# A minibinder against an archaeal nicotinamide-nucleotide adenylyltransferase

## The starting interface

The starting design is a 66-residue helical minibinder that rests its second and third helices against an archaeal nicotinamide-nucleotide adenylyltransferase. All structures and binding effects here are computed, with no experimental measurements behind them.

Target sequence: MKKTGDDILKKVGLYVGRFQPFHLGHLFAVKYALKRVDELIIVIGSSQKSHEPRHPFTTGERITMIVRSLEEEKIPRSSYLIVPVPDTEVHPTWVSLVEFMCPKFNIVFSNDPLTIRLMEESGYKVIQVPLKNREFLSGTEIRRRILKDLDWQSYVPAAVRDFIMEIDGCERIKVISKNND

Starting binder: DLVEELLEEIMSLSDDDDEDAEFFKEFMEVIMREAENQNNEGAEKVIVFMAEDYLEFLKEKKEEEQ

The two are predicted to dock like this:
Amino acid sequence: MKKTGDDILKKVGLYVGRFQPFHLGHLFAVKYALKRVDELIIVIGSSQKSHEPRHPFTTGERITMIVRSLEEEKIPRSSYLIVPVPDTEVHPTWVSLVEFMCPKFNIVFSNDPLTIRLMEESGYKVIQVPLKNREFLSGTEIRRRILKDLDWQSYVPAAVRDFIMEIDGCERIKVISKNND
Amino acid sequence: DLVEELLEEIMSLSDDDDEDAEFFKEFMEVIMREAENQNNEGAEKVIVFMAEDYLEFLKEKKEEEQ
């Protein structure tokens, strides 16, 4: 029985997103996962990308958004770890890269079909978060609203809104979008 | 109103002691309270979107159980 010497009762979850930017759907997922685990590994996917239309923010900026949002929510810093993970050339090797870069984890939280399939094929239990962030609460829609000068601020935690304004992130998105038309 | 109707439908499709539905309701209520305190009318649309998303998740889960 694996209950002595090691804390085998400690549950460690994993939650993956690009967080471009971190939004209310992501915040819900993090809080949902933390109700079910003792610690949460938050993986920032595509960590090598920034300053592109689909990936405007750097990994450090995305980390800042997450940390400040969770601080705002009074979530202890000791309850989560943020791990940047770059893309791989072949999707099936991505789980191995996650396992290499992350501490051991037991449970995966995801609604992304590719992530679910890859993790299940690798033997992990995957729990679907009961918000799929479809259509209206997504990074794509938030970036579109920024480009169109529509309300995007209501879609993100206050800390994210404030940080994006602090770094002039809306202008960055507009400039990047123009250069890539 | 619409948000209350959506939350009632979510609870009606959930078991009596469904901890996930109660957690979602509490999450929505915090967002609603904050929006009202700041007079943020834009937040209602986001709340509706999240509630509709959750409701669709529940309907899909029920279909999978058949």

On binder helix 2, Phe23, Phe24 and Phe27 gather around the target's Phe28, while Asp20 forms a hydrogen bond to target Tyr32 and a salt bridge to target Arg36. On helix 3, Val46 meets target Ser154 and Tyr155, and the residues that follow run along the target loop from Pro130 to Leu137.

Each round mutates the best design so far, called the reference, and is judged against it.

## Across helices 2 and 3

In round 1, the binder bearing F23L/G42F is predicted to underperform the reference. Binder Phe23 lies against target Phe28, Lys31, Tyr32 and Lys35, and leucine keeps only Phe28 and Lys31. Binder Phe42, replacing a glycine, reaches target Phe136, Arg145 and Tyr155, but the hydrogen bonds from binder Asp20 to target Tyr32 and binder Asn40 to target Ser154 disappear. Either mutation could be responsible, and neither is kept.

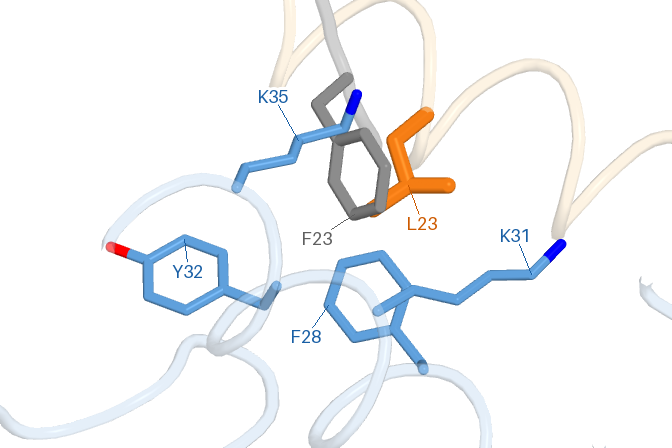
F23L beside target Phe28, Lys31, Tyr32 and Lys35, with the old side chain in gray, the new one in orange and target residues in blue. In every panel, a dashed line is a polar contact in that particular model; the text goes by what most predictions agree on, which may be fewer bonds.

After V30D/F57Q in round 2, the binder is predicted to hold the target more tightly than the reference does. Binder Val30 has no steady partner, whereas aspartate brings a negative charge within grazing distance of target Lys31. At binder position 57, glutamine trades the ring's contact with target Pro130 for one with Lys132, which loses its salt bridge to binder Glu60. Polar side chains plausibly suit these lysine-lined edges, though the credit cannot be divided. Both mutations enter the reference.

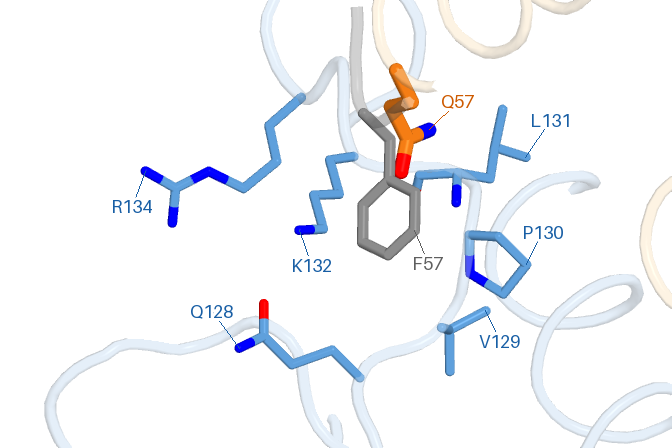
F57Q beside the target loop containing Pro130, Leu131, Lys132 and Arg134.

For F49R in round 3, the predicted effect on binding is favorable. The binder's old phenylalanine and new arginine both lie against target Phe136, so the contacts alone do not explain the gain. Arginine may suit the spot because it can lay its long chain and flat, charged tip against a ring while remaining comfortable in water. F49R is carried forward with V30D/F57Q.

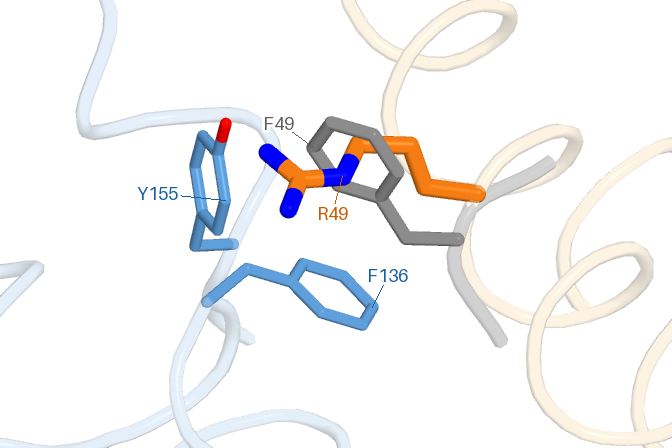
F49R with target Phe136 and Tyr155.

## Helix 3 and the loop leading into it

The round 4 binder, bearing Y54Q, is predicted to perform like the reference. Binder Tyr54 rests on target Pro130, while glutamine only brushes Pro130 and Leu131, and binder Asp53 loses contact with target Phe136. Rings often stack well on proline, but this one appears replaceable. The reference keeps tyrosine.

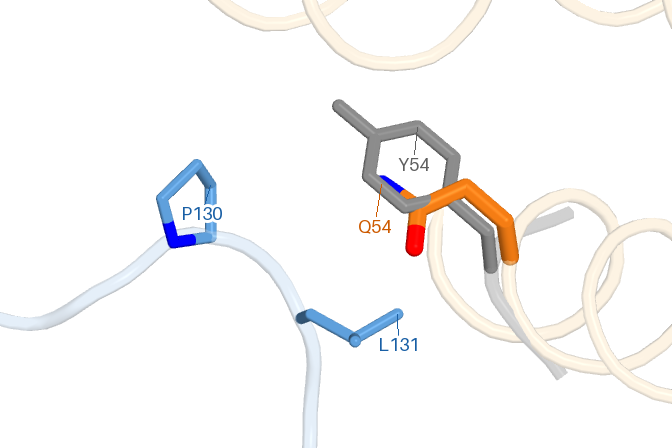
Y54Q with target Pro130 and Leu131.

With N40S in round 5, the modelled hold on the target is about as tight as the reference's. Asn40, in the binder's loop, hydrogen-bonds to target Ser154, which the shorter serine hardly reaches. Meanwhile, binder Gln57 gains a hydrogen bond to the backbone of target Pro130. The Asn40 bond may be worth little, or the new one may compensate. The mutation is set aside.

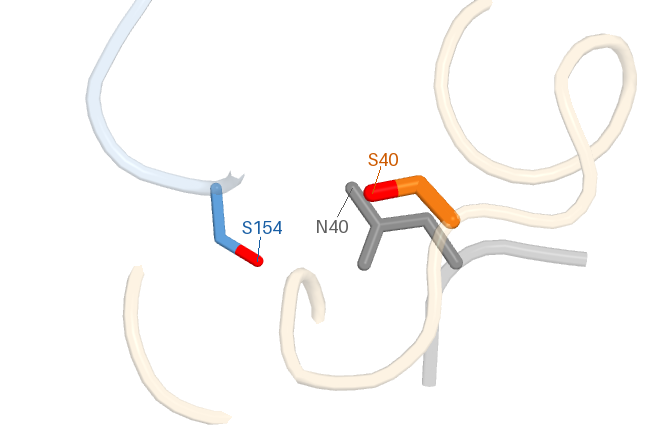
N40S with target Ser154.

Looking at Y54L in round 6, the computed verdict is strongly unfavorable. Leucine leaves target Pro130 for Leu131, which binder Met50 and Asp53 now also touch. Binder Asp20 loses target Pro130, and Asp53 loses target Phe136. Since glutamine is tolerated here, the missing ring cannot be the whole explanation. Perhaps a branched, hydrophobic side chain settles against Leu131 in a way that shifts its neighbors. Tyr54 stays.

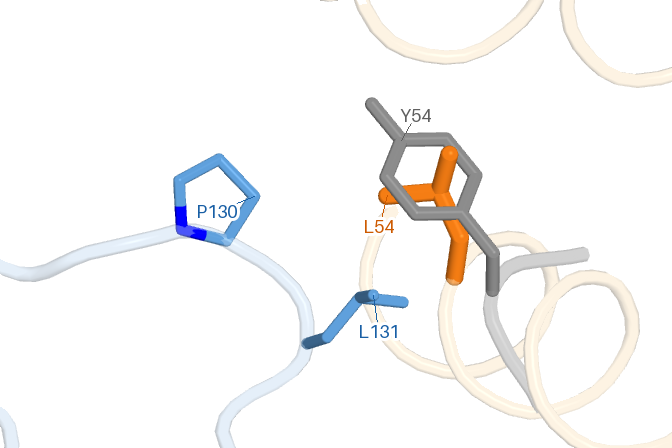
Y54L with target Pro130 and Leu131.

In round 7, the binder carrying M11E/D53N is expected to match the reference. Position 11, on binder helix 1, makes no steady target contact with either side chain. In the current reference, binder Asp53 touches only target Phe136. Asparagine keeps that contact and adds hydrogen bonds to target Arg134 and the backbone of Lys132. Exposed hydrogen bonds compete with water, which may be why the pair brings no net gain. Neither mutation is adopted.

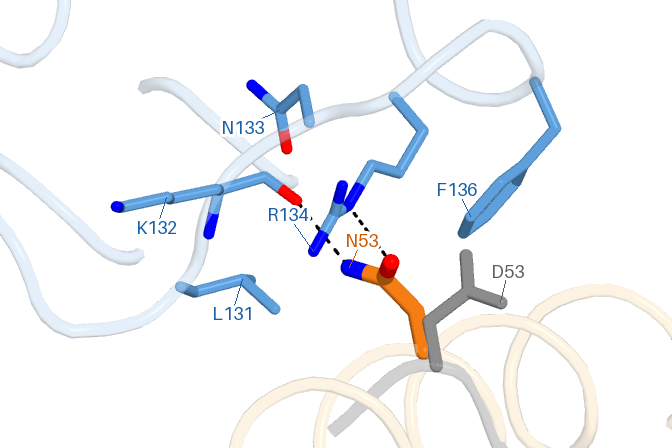
D53N beside target Lys132, Arg134 and Phe136.

After V46S in round 8, the binder is predicted to hold on far more loosely than the reference. Like valine, serine contacts target Ser154 and Tyr155, and it adds a hydrogen bond to the Ser154 backbone. However, binder Asn40 and the backbone of binder Ala43 both lose their hydrogen bonds to Ser154. Valine's nonpolar bulk probably fills the space beside Tyr155 and steadies this end of the helix, so it remains in the reference.

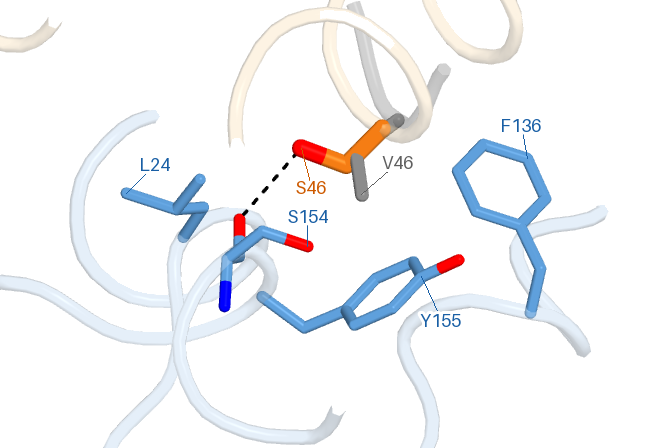
V46S among target Leu24, Phe136, Ser154 and Tyr155.

## The binder's aromatic side chains

For F24V in round 9, the binding prediction is unfavorable. Binder Phe24 sits against target Phe28. Valine still touches that ring and also meets target Leu131, while the reference's salt bridge from binder Asp30 to target Lys31 is lost. A small branched side chain probably cannot reproduce the broad contact between aromatic rings. Phe24 is retained.

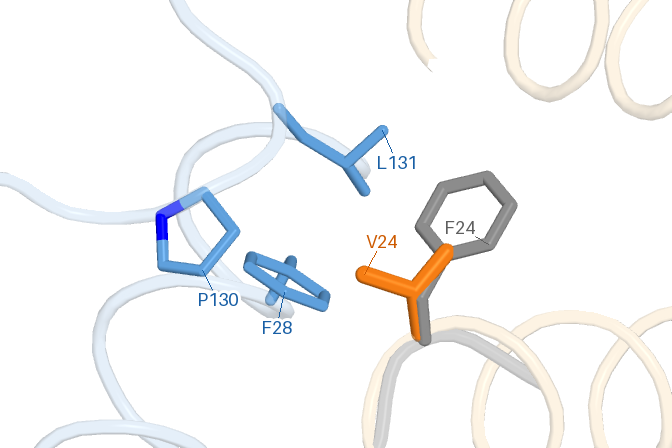
F24V with target Phe28, Pro130 and Leu131.

Bearing F23W/A43S, the round 10 binder is predicted to fall far short of the reference. Tryptophan has the same target neighbors as binder Phe23, and binder Ser43 preserves alanine's backbone hydrogen bond to target Ser154. Elsewhere, binder Asp30 loses its salt bridge to target Lys31, Asp20 leaves target Pro130, and Asp53 moves from target Phe136 to Leu131 and Lys132. The larger ring may displace the binder, but the serine could also be at fault. Both are discarded.

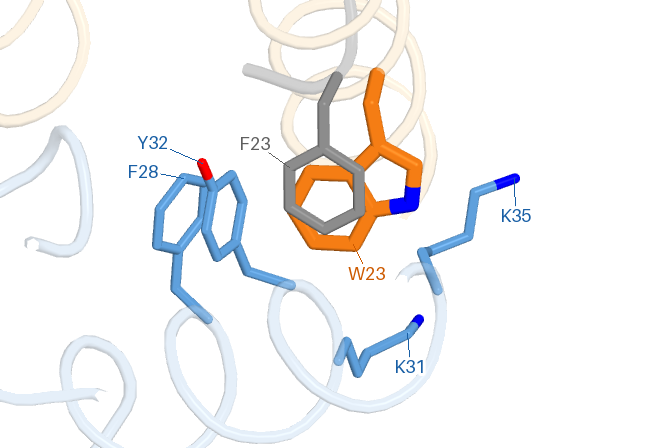
F23W with target Phe28, Lys31, Tyr32 and Lys35.

After Y54F in round 11, the predicted grip is about the same as the reference's. Phenylalanine lies on target Pro130 just as binder Tyr54 does, suggesting that the hydroxyl contributes little. The reference is unchanged.

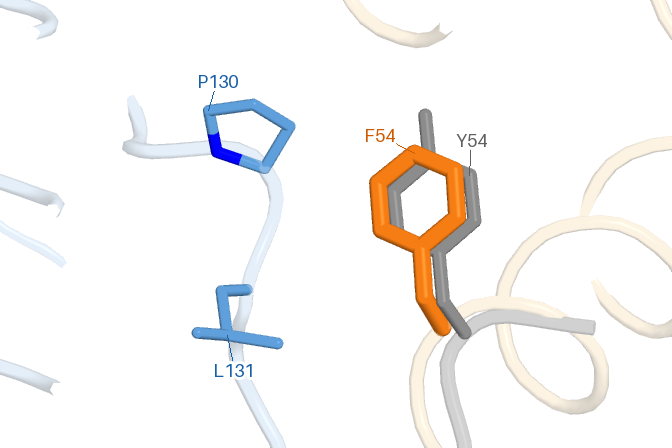
Y54F with target Pro130 and Leu131.

Looking at F23T in round 12, the computed verdict is neutral. Threonine gives up target Lys31, keeps Phe28, Tyr32 and Lys35, and hydrogen-bonds to Arg36. The backbone of binder Glu19 also bonds to target Arg36, and binder Glu26 forms a salt bridge with target Lys35. These polar contacts may repay the loss of the ring, so position 23 need not be aromatic. With no gain, Phe23 stays.

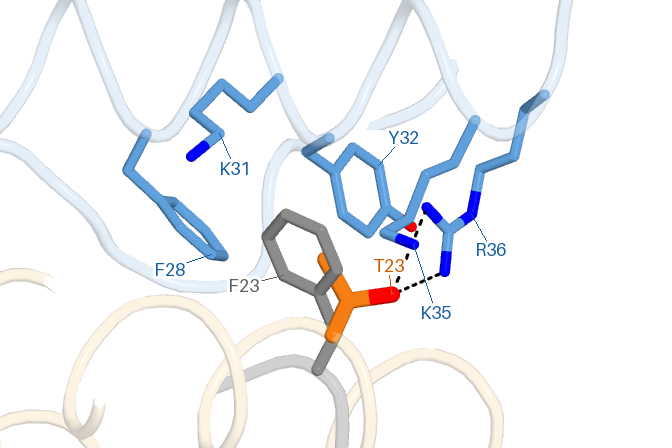
F23T with target Phe28, Lys31, Tyr32, Lys35 and Arg36.

## Helix 2 beside target Arg36 and Phe28

In round 13, the binder bearing E19A is predicted to do as well as the reference. Binder Glu19 only grazes target Arg36, and alanine has no steady contact. Opposite charges so loosely associated probably add little. The mutation is not carried forward.

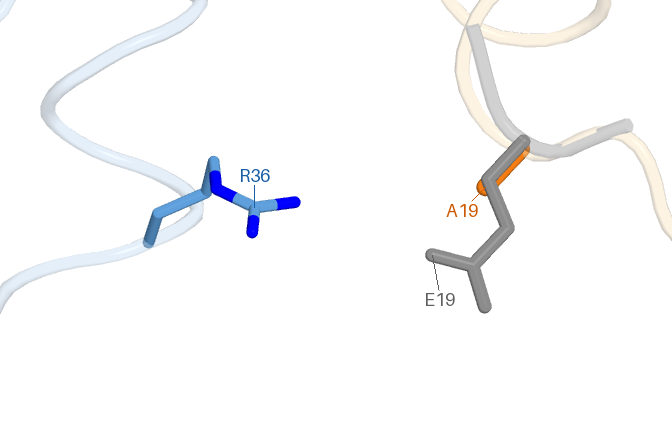
E19A near target Arg36.

With E19M in round 14, the binder is expected to hold on about as tightly as the reference. Methionine gives up the faint contact with target Arg36 and finds no lasting partner despite its length. Binder position 19 seems to lie outside the working interface, and Glu19 remains.

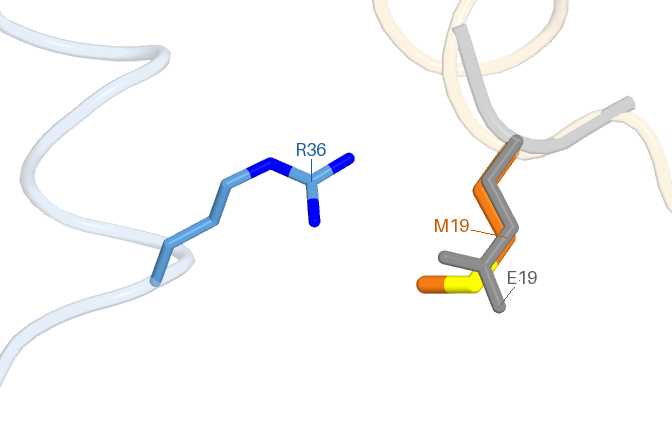
E19M near target Arg36.

For F24L in round 15, the predicted effect is strongly unfavorable. Like valine, leucine touches target Phe28 and Leu131. The backbone of binder Ala43 loses its hydrogen bond to target Ser154, and binder Asp53 loses target Phe136. Both aliphatic replacements do poorly, which suggests that the flat ring matters beyond simple hydrophobicity. The contacts do not make clear why leucine costs more than valine. The reference keeps Phe24.

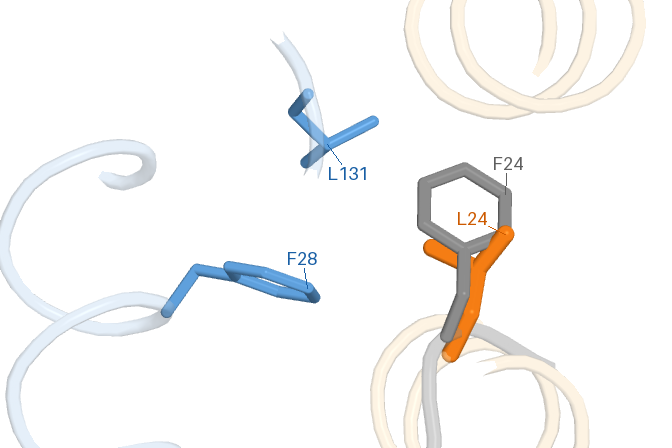
F24L with target Phe28 and Leu131.

## The resulting design

The best design overall is the round 3 binder, V30D/F49R/F57Q. It is predicted to bind far better than the starting design, and its interface is modelled with confidence.

Final binder: DLVEELLEEIMSLSDDDDEDAEFFKEFMEDIMREAENQNNEGAEKVIVRMAEDYLEQLKEKKEEEQ

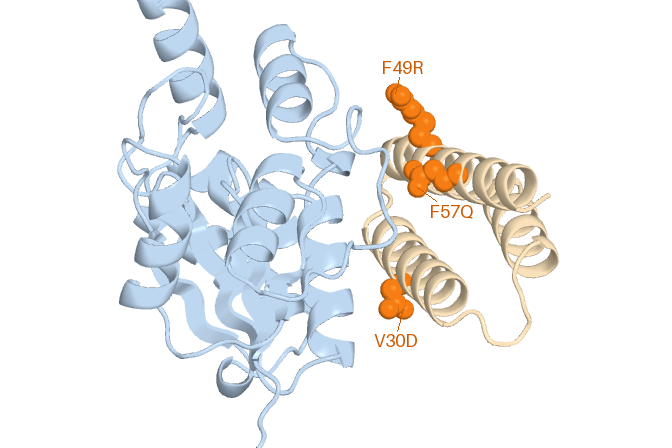
The whole final complex, with the target in pale blue, the binder in pale orange and the side chains that differ from the start as orange spheres.

## What this target wants from a binder

The predictions favor an aromatic ring at binder position 24 against target Phe28, and a nonpolar side chain such as valine at position 46 against target Ser154 and Tyr155. These positions have the clearest support from single mutations. Binder Phe27 beside target Phe28, Met50 against target Phe136 and Leu137, and Asp20 at target Tyr32 and Arg36 also carry the modelled interface, though none is mutated here.

Around this core, the predictions favor polar side chains: arginine at binder position 49 over target Phe136, and Asp30, near target Lys31, together with Gln57. Binder position 54, beside target Pro130, accepts tyrosine, phenylalanine or glutamine, and position 23 accepts phenylalanine or threonine. Positions 19 and 40 tolerate the replacements tried.

The predictions argue against valine or leucine at binder position 24, serine at 46 and leucine at 54, as well as the pairs F23L/G42F and F23W/A43S. Every one of these gains a contact somewhere while losing others, so judge a mutation by what happens across the whole interface.